Fitting an antibody Fv to a DUF6894 domain protein

How can a binder cover hydrophobic side chains without stranding the charges that lie among them? That is the problem posed by this site on a DUF6894 domain-containing protein from Alphaproteobacteria, where helix, strand and loop residues form a mixed oily and polar surface. All structures and outcomes here are computational predictions, and none is an experimental measurement.

Target sequence: MNRFYFHIVDGQFVRDEEGQEFPGLEEAKAEAIAAARSIMREAIWAGRLPLNEGIQITDGNGTVLMTVPFRDAITIEE

Starting Fv: VH: QVQLVQSGAEVKKPGASVKVSCKAFGYTITDYSMHWVRQAPGQGLEWVGWIHRVGGTTRYAQKFQGRVTMTRDTSISTAYMELSRLRSDDTAVYYCARPFGIYYFTLASWGQGTMVTVSS VL: DIQMTQSPSSVSASVGDRVTIACQASQYIGDFSNWYQQRPGKAPQLLIYKNSTLYSGVPSRFSGSGSGTDFTLTINSLQPEDFATYYCQQSYELPFTFGGGTKLEIK

Folding the sequences together gives this model.
Amino acid sequence: MNRFYFHIVDGQFVRDEEGQEFPGLEEAKAEAIAAARSIMREAIWAGRLPLNEGIQITDGNGTVLMTVPFRDAITIEE
Amino acid sequence: QVQLVQSGAEVKKPGASVKVSCKAFGYTITDYSMHWVRQAPGQGLEWVGWIHRVGGTTRYAQKFQGRVTMTRDTSISTAYMELSRLRSDDTAVYYCARPFGIYYFTLASWGQGTMVTVSS
Amino acid sequence: DIQMTQSPSSVSASVGDRVTIACQASQYIGDFSNWYQQRPGKAPQLLIYKNSTLYSGVPSRFSGSGSGTDFTLTINSLQPEDFATYYCQQSYELPFTFGGGTKLEIK
């Protein structure tokens, strides 16, 4: 179990000071995808869809492990 | 170090208005939506509404629509809830609460509560 | 609005007991269920979010389980500090709604 931090980036920056433990980066990535979808749900309730934002996953030292763009968490159908 | 400190207890007559404040410490108030939840004496929790982190857009539970206004003053890190045309059944403790991390709808940090008593 | 039906409304138990509290949503809410503890005279405290994830600092004797519409809070080996009221909450859609509460009393 390692602690990962999930920051909102590429728009308003929002630091995650709590973090959450996962066995590895694959599980943290799955969480970032679920979180991106949840944040977009909240934003839609406010009439917004912030497709230019993403979730930056870091370790406890602030090392960037990956970034999950919100666009990559969903499929847009037109 | 997140702390939410609310204004003191209020006693009001029916038909009056009340404005409860919630001062935020340890974070930038525009980073998170602020929720308001009330609890009548001896009763459960009831979500009143929220003011959204981006642009200050508000959503209220239907039963409060038209009587509640949620605002914030970012210069003093303070959120407000104003409830008008008070009735005796508005007697409750009113809490401000903030989500945590990336979970913008799970309320981890709560103010101490503000008792609002509405009596004739 | 999504209704959260919580049972029982109260339970009497002894220190060391295993206590289970149920919560049923009126429609599918996925894993958007949360649990709060409220001690007398205090603000609610978050225990569990996303159905089964413990909030930081919550003792491991607390656990959440369930899916879809049926959710359970379990307290293993009840401690004196656990005598409080417990609320489930859905965060699936607005307005967010809470269960009616379960008051846990010492026998």

The prefixes H: and L: mark the binder's heavy and light chains, and unprefixed residues belong to the target. Numbering is sequential along each chain. The starting Fv is the first lead.

1. Q: What do H:T30Q/H:R59Y, in CDR-H1 and CDR-H2, do? A: The variant scores below the current lead and is set aside. In the lead, the H:Thr30 backbone hydrogen-bonds to Gln12, and H:Arg59 to the Trp45 backbone. The variant cannot be placed reliably, so the fate of those bonds is unknown.

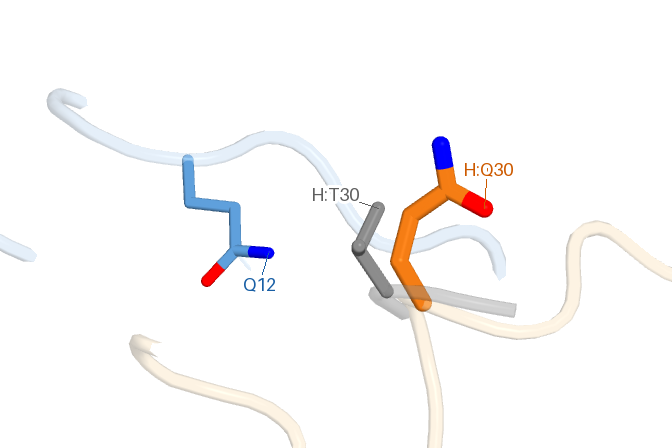
H:T30Q near Gln12, with the old side chain gray, the new one orange and the target blue. Throughout, dashed lines are the polar contacts of just the one model drawn; the text follows the consensus of the predictions, so the two can differ.

2. Q: What if CDR-H3 trades two aromatics for smaller polar residues, H:F100T/H:Y104H? A: Predicted binding is stronger, and this becomes the current lead. H:Thr100 only grazes Glu18, where the phenylalanine packed. H:Tyr104 lay against Ile8, Ile39 and Glu42, whereas H:His104 hydrogen-bonds to Glu31. H:Ile102 moves from Phe6 and Ala35 to Val14, while H:Trp50 and H:His52 gain contacts with Glu42. The interface seems to resettle, and neither edit can be credited alone.

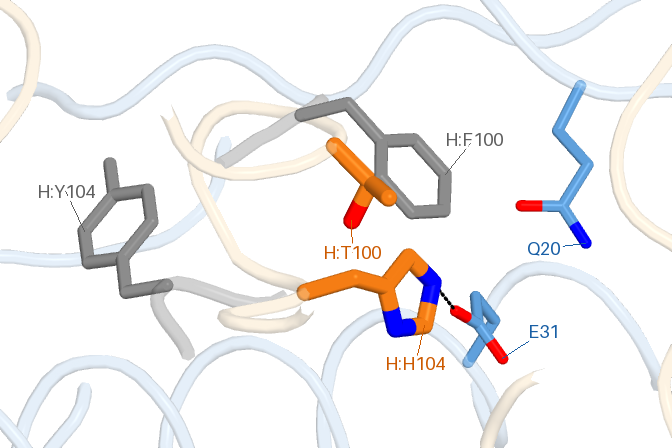
H:F100T/H:Y104H with Gln20 and Glu31, the old binder overlaid on the new pose.

3. Q: How does H:V54E/H:T57F/L:L94A fare? A: It scores far below the current lead. In CDR-H2, H:Val54 rests on Arg48 and H:Thr57 on Ala46, while L:Leu94 of CDR-L3 meets Trp45. Glutamate near arginine looks attractive, but no dependable pose emerges. Disturbed packing around the helix end is one possible cause.

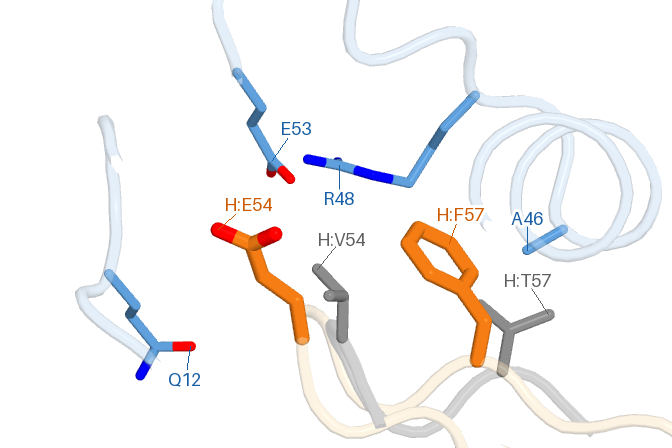
H:V54E/H:T57F with Gln12, Ala46, Arg48 and Glu53.

4. Q: What follows from H:W50R alone, in CDR-H2? A: Predicted binding is much weaker. H:Trp50 lies against Glu42 and Trp45. Arginine could in principle pair with the glutamate, but its placement is uncertain. The broad ring probably suits this stretch of helix better than a flexible cation.

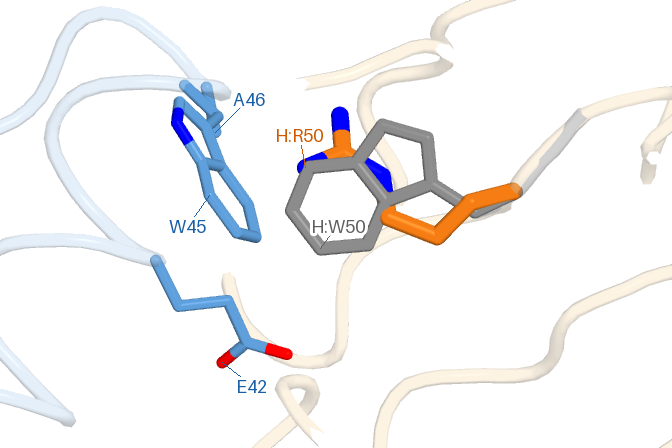
H:W50R overlaid on the earlier pose, with Glu42, Trp45 and Ala46.

5. Q: And two lysines with a methionine, H:H52K/H:H104K/L:L94M? A: This falls far below the current lead. It replaces the histidines that hydrogen-bond to Glu42 and Glu31, along with the leucine on Trp45. With three edits and no trustworthy pose, the loss cannot be apportioned, but placing positive charge near acids is evidently no guarantee.

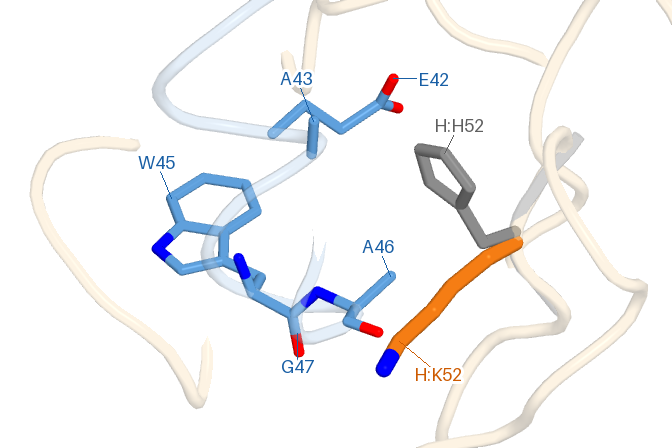
H:H52K overlaid on the earlier pose, with Glu42, Ala43, Trp45 and Ala46.

6. Q: What happens when CDR-H2 exchanges two arginines through H:R53M/H:R59W? A: Predicted binding weakens sharply. H:Arg53 hydrogen-bonds to Gln12 and forms a salt bridge with Glu42, and H:Arg59 bonds to the Trp45 backbone. The new geometry is unresolved, though largely nonpolar side chains are unlikely to reproduce these links.

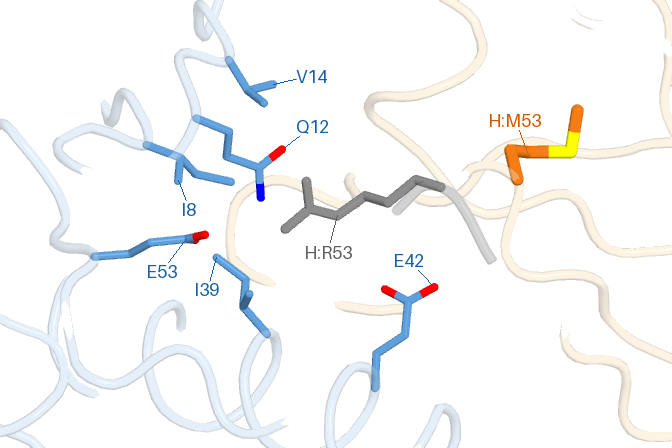
H:R53M among target residues including Gln12, Glu42 and Glu53.

7. Q: Where does H:Y103L, in CDR-H3, rank? A: It scores below the current lead. H:Tyr103 covers Phe6, Ala35 and Ile39, and its backbone bonds to Ser38. Leucine is hydrophobic too but may lack the ring's reach, an inference with no reliable pose to check it against.

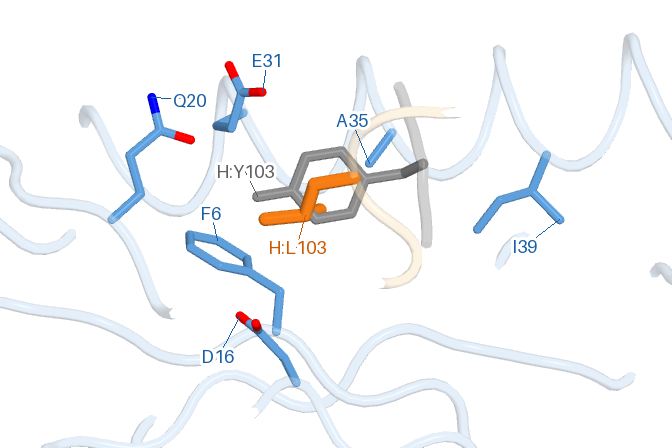
H:Y103L with target residues including Phe6, Ala35 and Ile39.

8. Q: What does the polar swap H:S33N do in CDR-H1? A: Predicted binding is weaker. H:Ser33 hydrogen-bonds to Glu42. Asparagine can also donate a bond, but its position is not established. Perhaps the spacing favors a short hydroxyl.

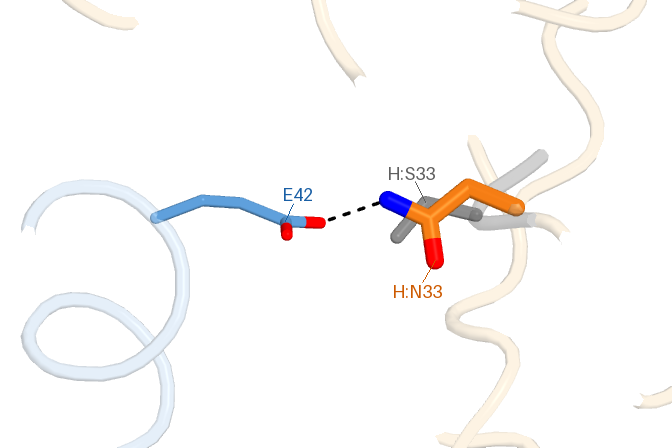
H:S33N beside Glu42.

9. Q: How about H:T30N/H:D31F/H:V54W, across CDR-H1 and CDR-H2? A: The trio scores below the current lead, which is still the round 2 design. The original residues contact Gln12, Val14 and Arg48 respectively, all in target loops. Two added aromatics might crowd those loops, but the modelled complex is too uncertain to say.

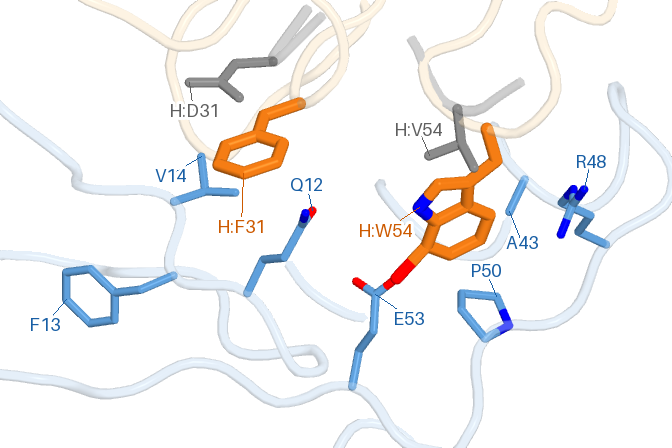
H:D31F/H:V54W with target residues including Gln12, Val14 and Arg48.

10. Q: What comes of H:T106A in CDR-H3? A: It scores above the current lead and is carried forward. Neither threonine nor alanine touches the target steadily, so direct contact does not explain this. Elsewhere, H:Trp50 replaces H:His52 in hydrogen-bonding to Glu42, H:His52 reaches Ala43, H:Tyr103 bonds to Asp16, and H:Phe105 leaves Ile39. The smaller residue may let the loops settle differently.

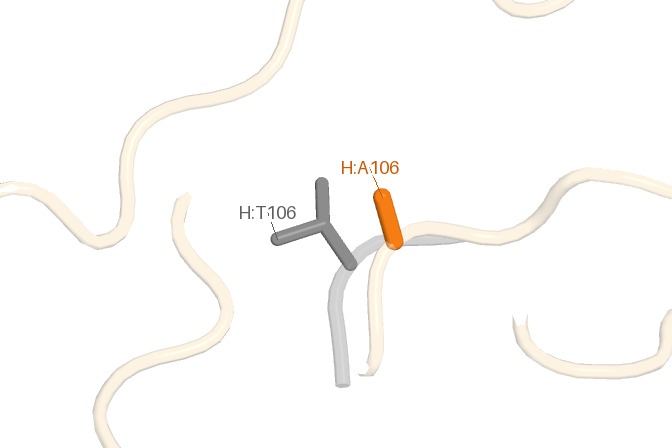
H:T106A, with no target residue near enough to draw.

11. Q: What does H:R53Y do by itself in CDR-H2? A: Predicted binding is far weaker. H:Arg53 hydrogen-bonds to Gln12, whereas tyrosine merely brushes Ile8, Gln12, Ile39 and Glu42. Bonds from H:Thr30 and H:Asp31 to Gln12 also vanish, as does that from H:Tyr103 to Asp16. Arginine appears to support a wider polar network.

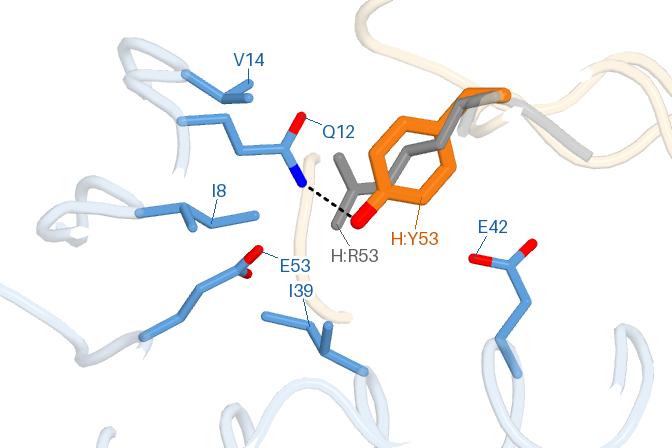
H:R53Y with target residues including Ile8, Gln12, Ile39 and Glu42.

12. Q: And a small residue there plus an extra hydroxyl in CDR-H3, H:R53T/H:F105Y? A: The pair scores far below the current lead. H:Thr53 makes no lasting contact, and H:Tyr105 keeps the phenylalanine's packing on Ser38 but not on Glu42. L:Tyr55 gains Glu18, yet H:His52 loses Glu42 and both CDR-H1 bonds to Gln12 disappear again. The echo of round 11 suggests that arginine's removal contributes.

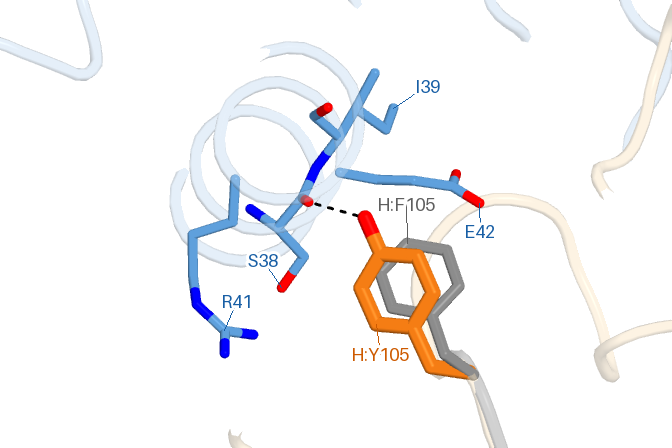
H:F105Y with Ser38, Ile39, Arg41 and Glu42.

13. Q: How do the conservative edits H:W50F/L:L94M perform? A: Predicted binding drops steeply. H:Trp50 now hydrogen-bonds to Glu42 and lies against Glu42, Trp45 and Ala46, with L:Leu94 also on Trp45. Phenylalanine is smaller and lacks the indole NH, a plausible cost. However, the pose is uncertain and methionine may share responsibility.

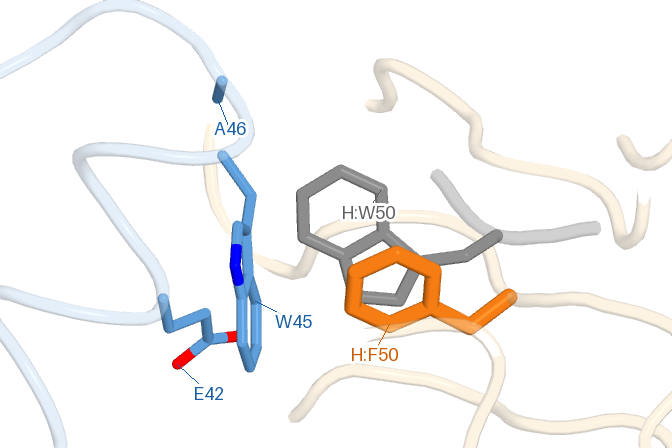
H:W50F with Glu42, Trp45 and Ala46.

14. Q: What is the effect of H:H52Y in CDR-H2? A: It scores above the current lead and takes its place. Tyrosine retains histidine's packing on Glu42, Ala43 and Ala46 and adds Arg48. The longer ring probably helps by covering more of the helix end and adjoining loop.

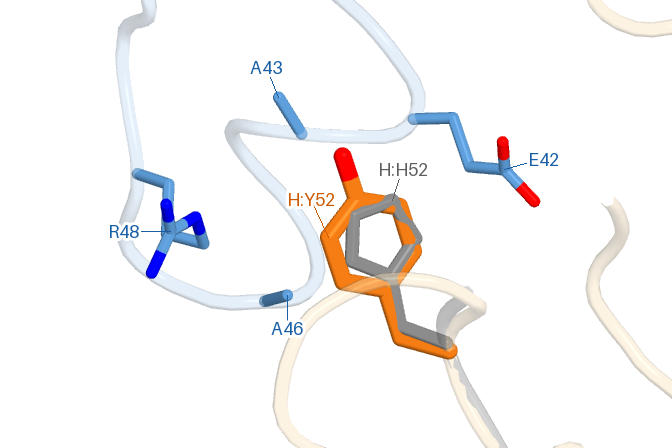
H:H52Y with Glu42, Ala43, Ala46 and Arg48.

15. Q: What do H:T100F/H:G101L/H:H104R make of CDR-H3? A: Predicted binding is stronger, and all three are kept. H:Phe100 packs against Glu18, which threonine only skimmed. H:Leu101 meets Ile8, Val14 and Ile39, where glycine had no stable contact. H:Arg104 replaces histidine's hydrogen bonds to Gln20 and Glu31 with a Glu31 salt bridge. Meanwhile H:Arg53 pairs with Glu53, H:Tyr32 gains Val14 and H:Ile102 shifts from Val14 to Phe6, although CDR-H1 loses its Gln12 bonds. Hydrophobic burial and charge pairing may both contribute, but no edit is isolated.

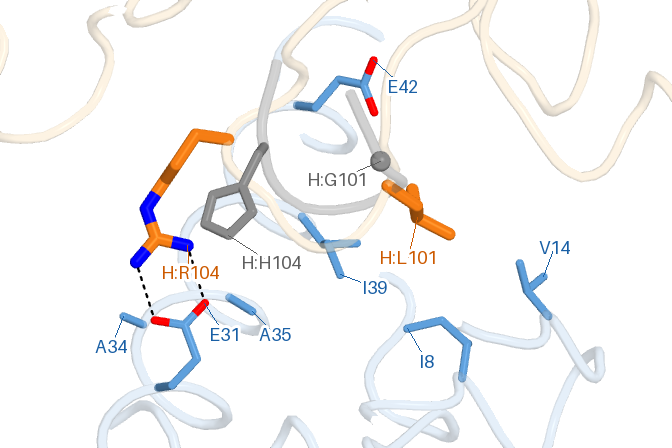
H:G101L/H:H104R with target residues including Ile8, Val14, Glu31 and Ile39.

The round 15 design is the overall best, scoring far above the start with a confidently predicted interface. Its net edits are H:H52Y/H:G101L/H:Y104R/H:T106A, since H:Phe100 is back as it began.

Final Fv: VH: QVQLVQSGAEVKKPGASVKVSCKAFGYTITDYSMHWVRQAPGQGLEWVGWIYRVGGTTRYAQKFQGRVTMTRDTSISTAYMELSRLRSDDTAVYYCARPFLIYRFALASWGQGTMVTVSS VL: DIQMTQSPSSVSASVGDRVTIACQASQYIGDFSNWYQQRPGKAPQLLIYKNSTLYSGVPSRFSGSGSGTDFTLTINSLQPEDFATYYCQQSYELPFTFGGGTKLEIK

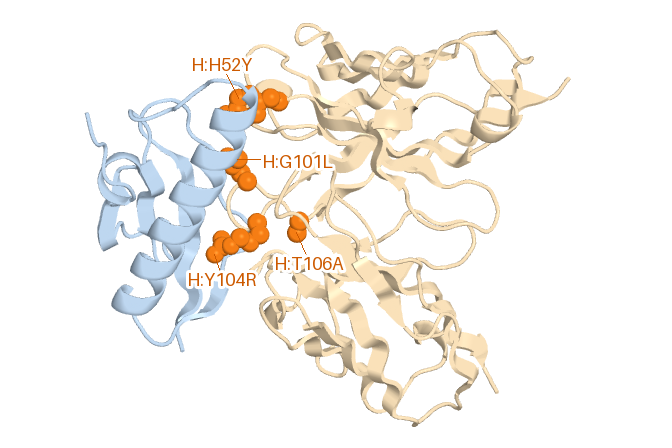
The final complex, with the target pale blue, the binder pale orange and side chains changed from the start as orange spheres.

What, then, does this target want? Along the helix from Glu42 to Ala46, the predictions favor broad rings and well-placed hydrogen-bond donors: H:Trp50, H:Tyr52 and the short H:Ser33. They also favor H:Arg53, as every variant replacing it scores far lower.

In CDR-H3, the favored design sets hydrophobic H:Leu101 and H:Ile102 on the patch around Ile8, aromatics at H:Phe100, H:Tyr103 and H:Phe105, and H:Arg104 against Glu31, with small H:Ala106 making no steady contact. The light chain adds L:Leu94 on Trp45 and polar links to Glu18, Gln20 and Glu31.

The predictions argue against trading H:Trp50 for a cation, H:Tyr103 for leucine or H:Ser33 for a longer amide. Positive charge appears to suit this site where it reaches an acidic partner while the surrounding packing is preserved.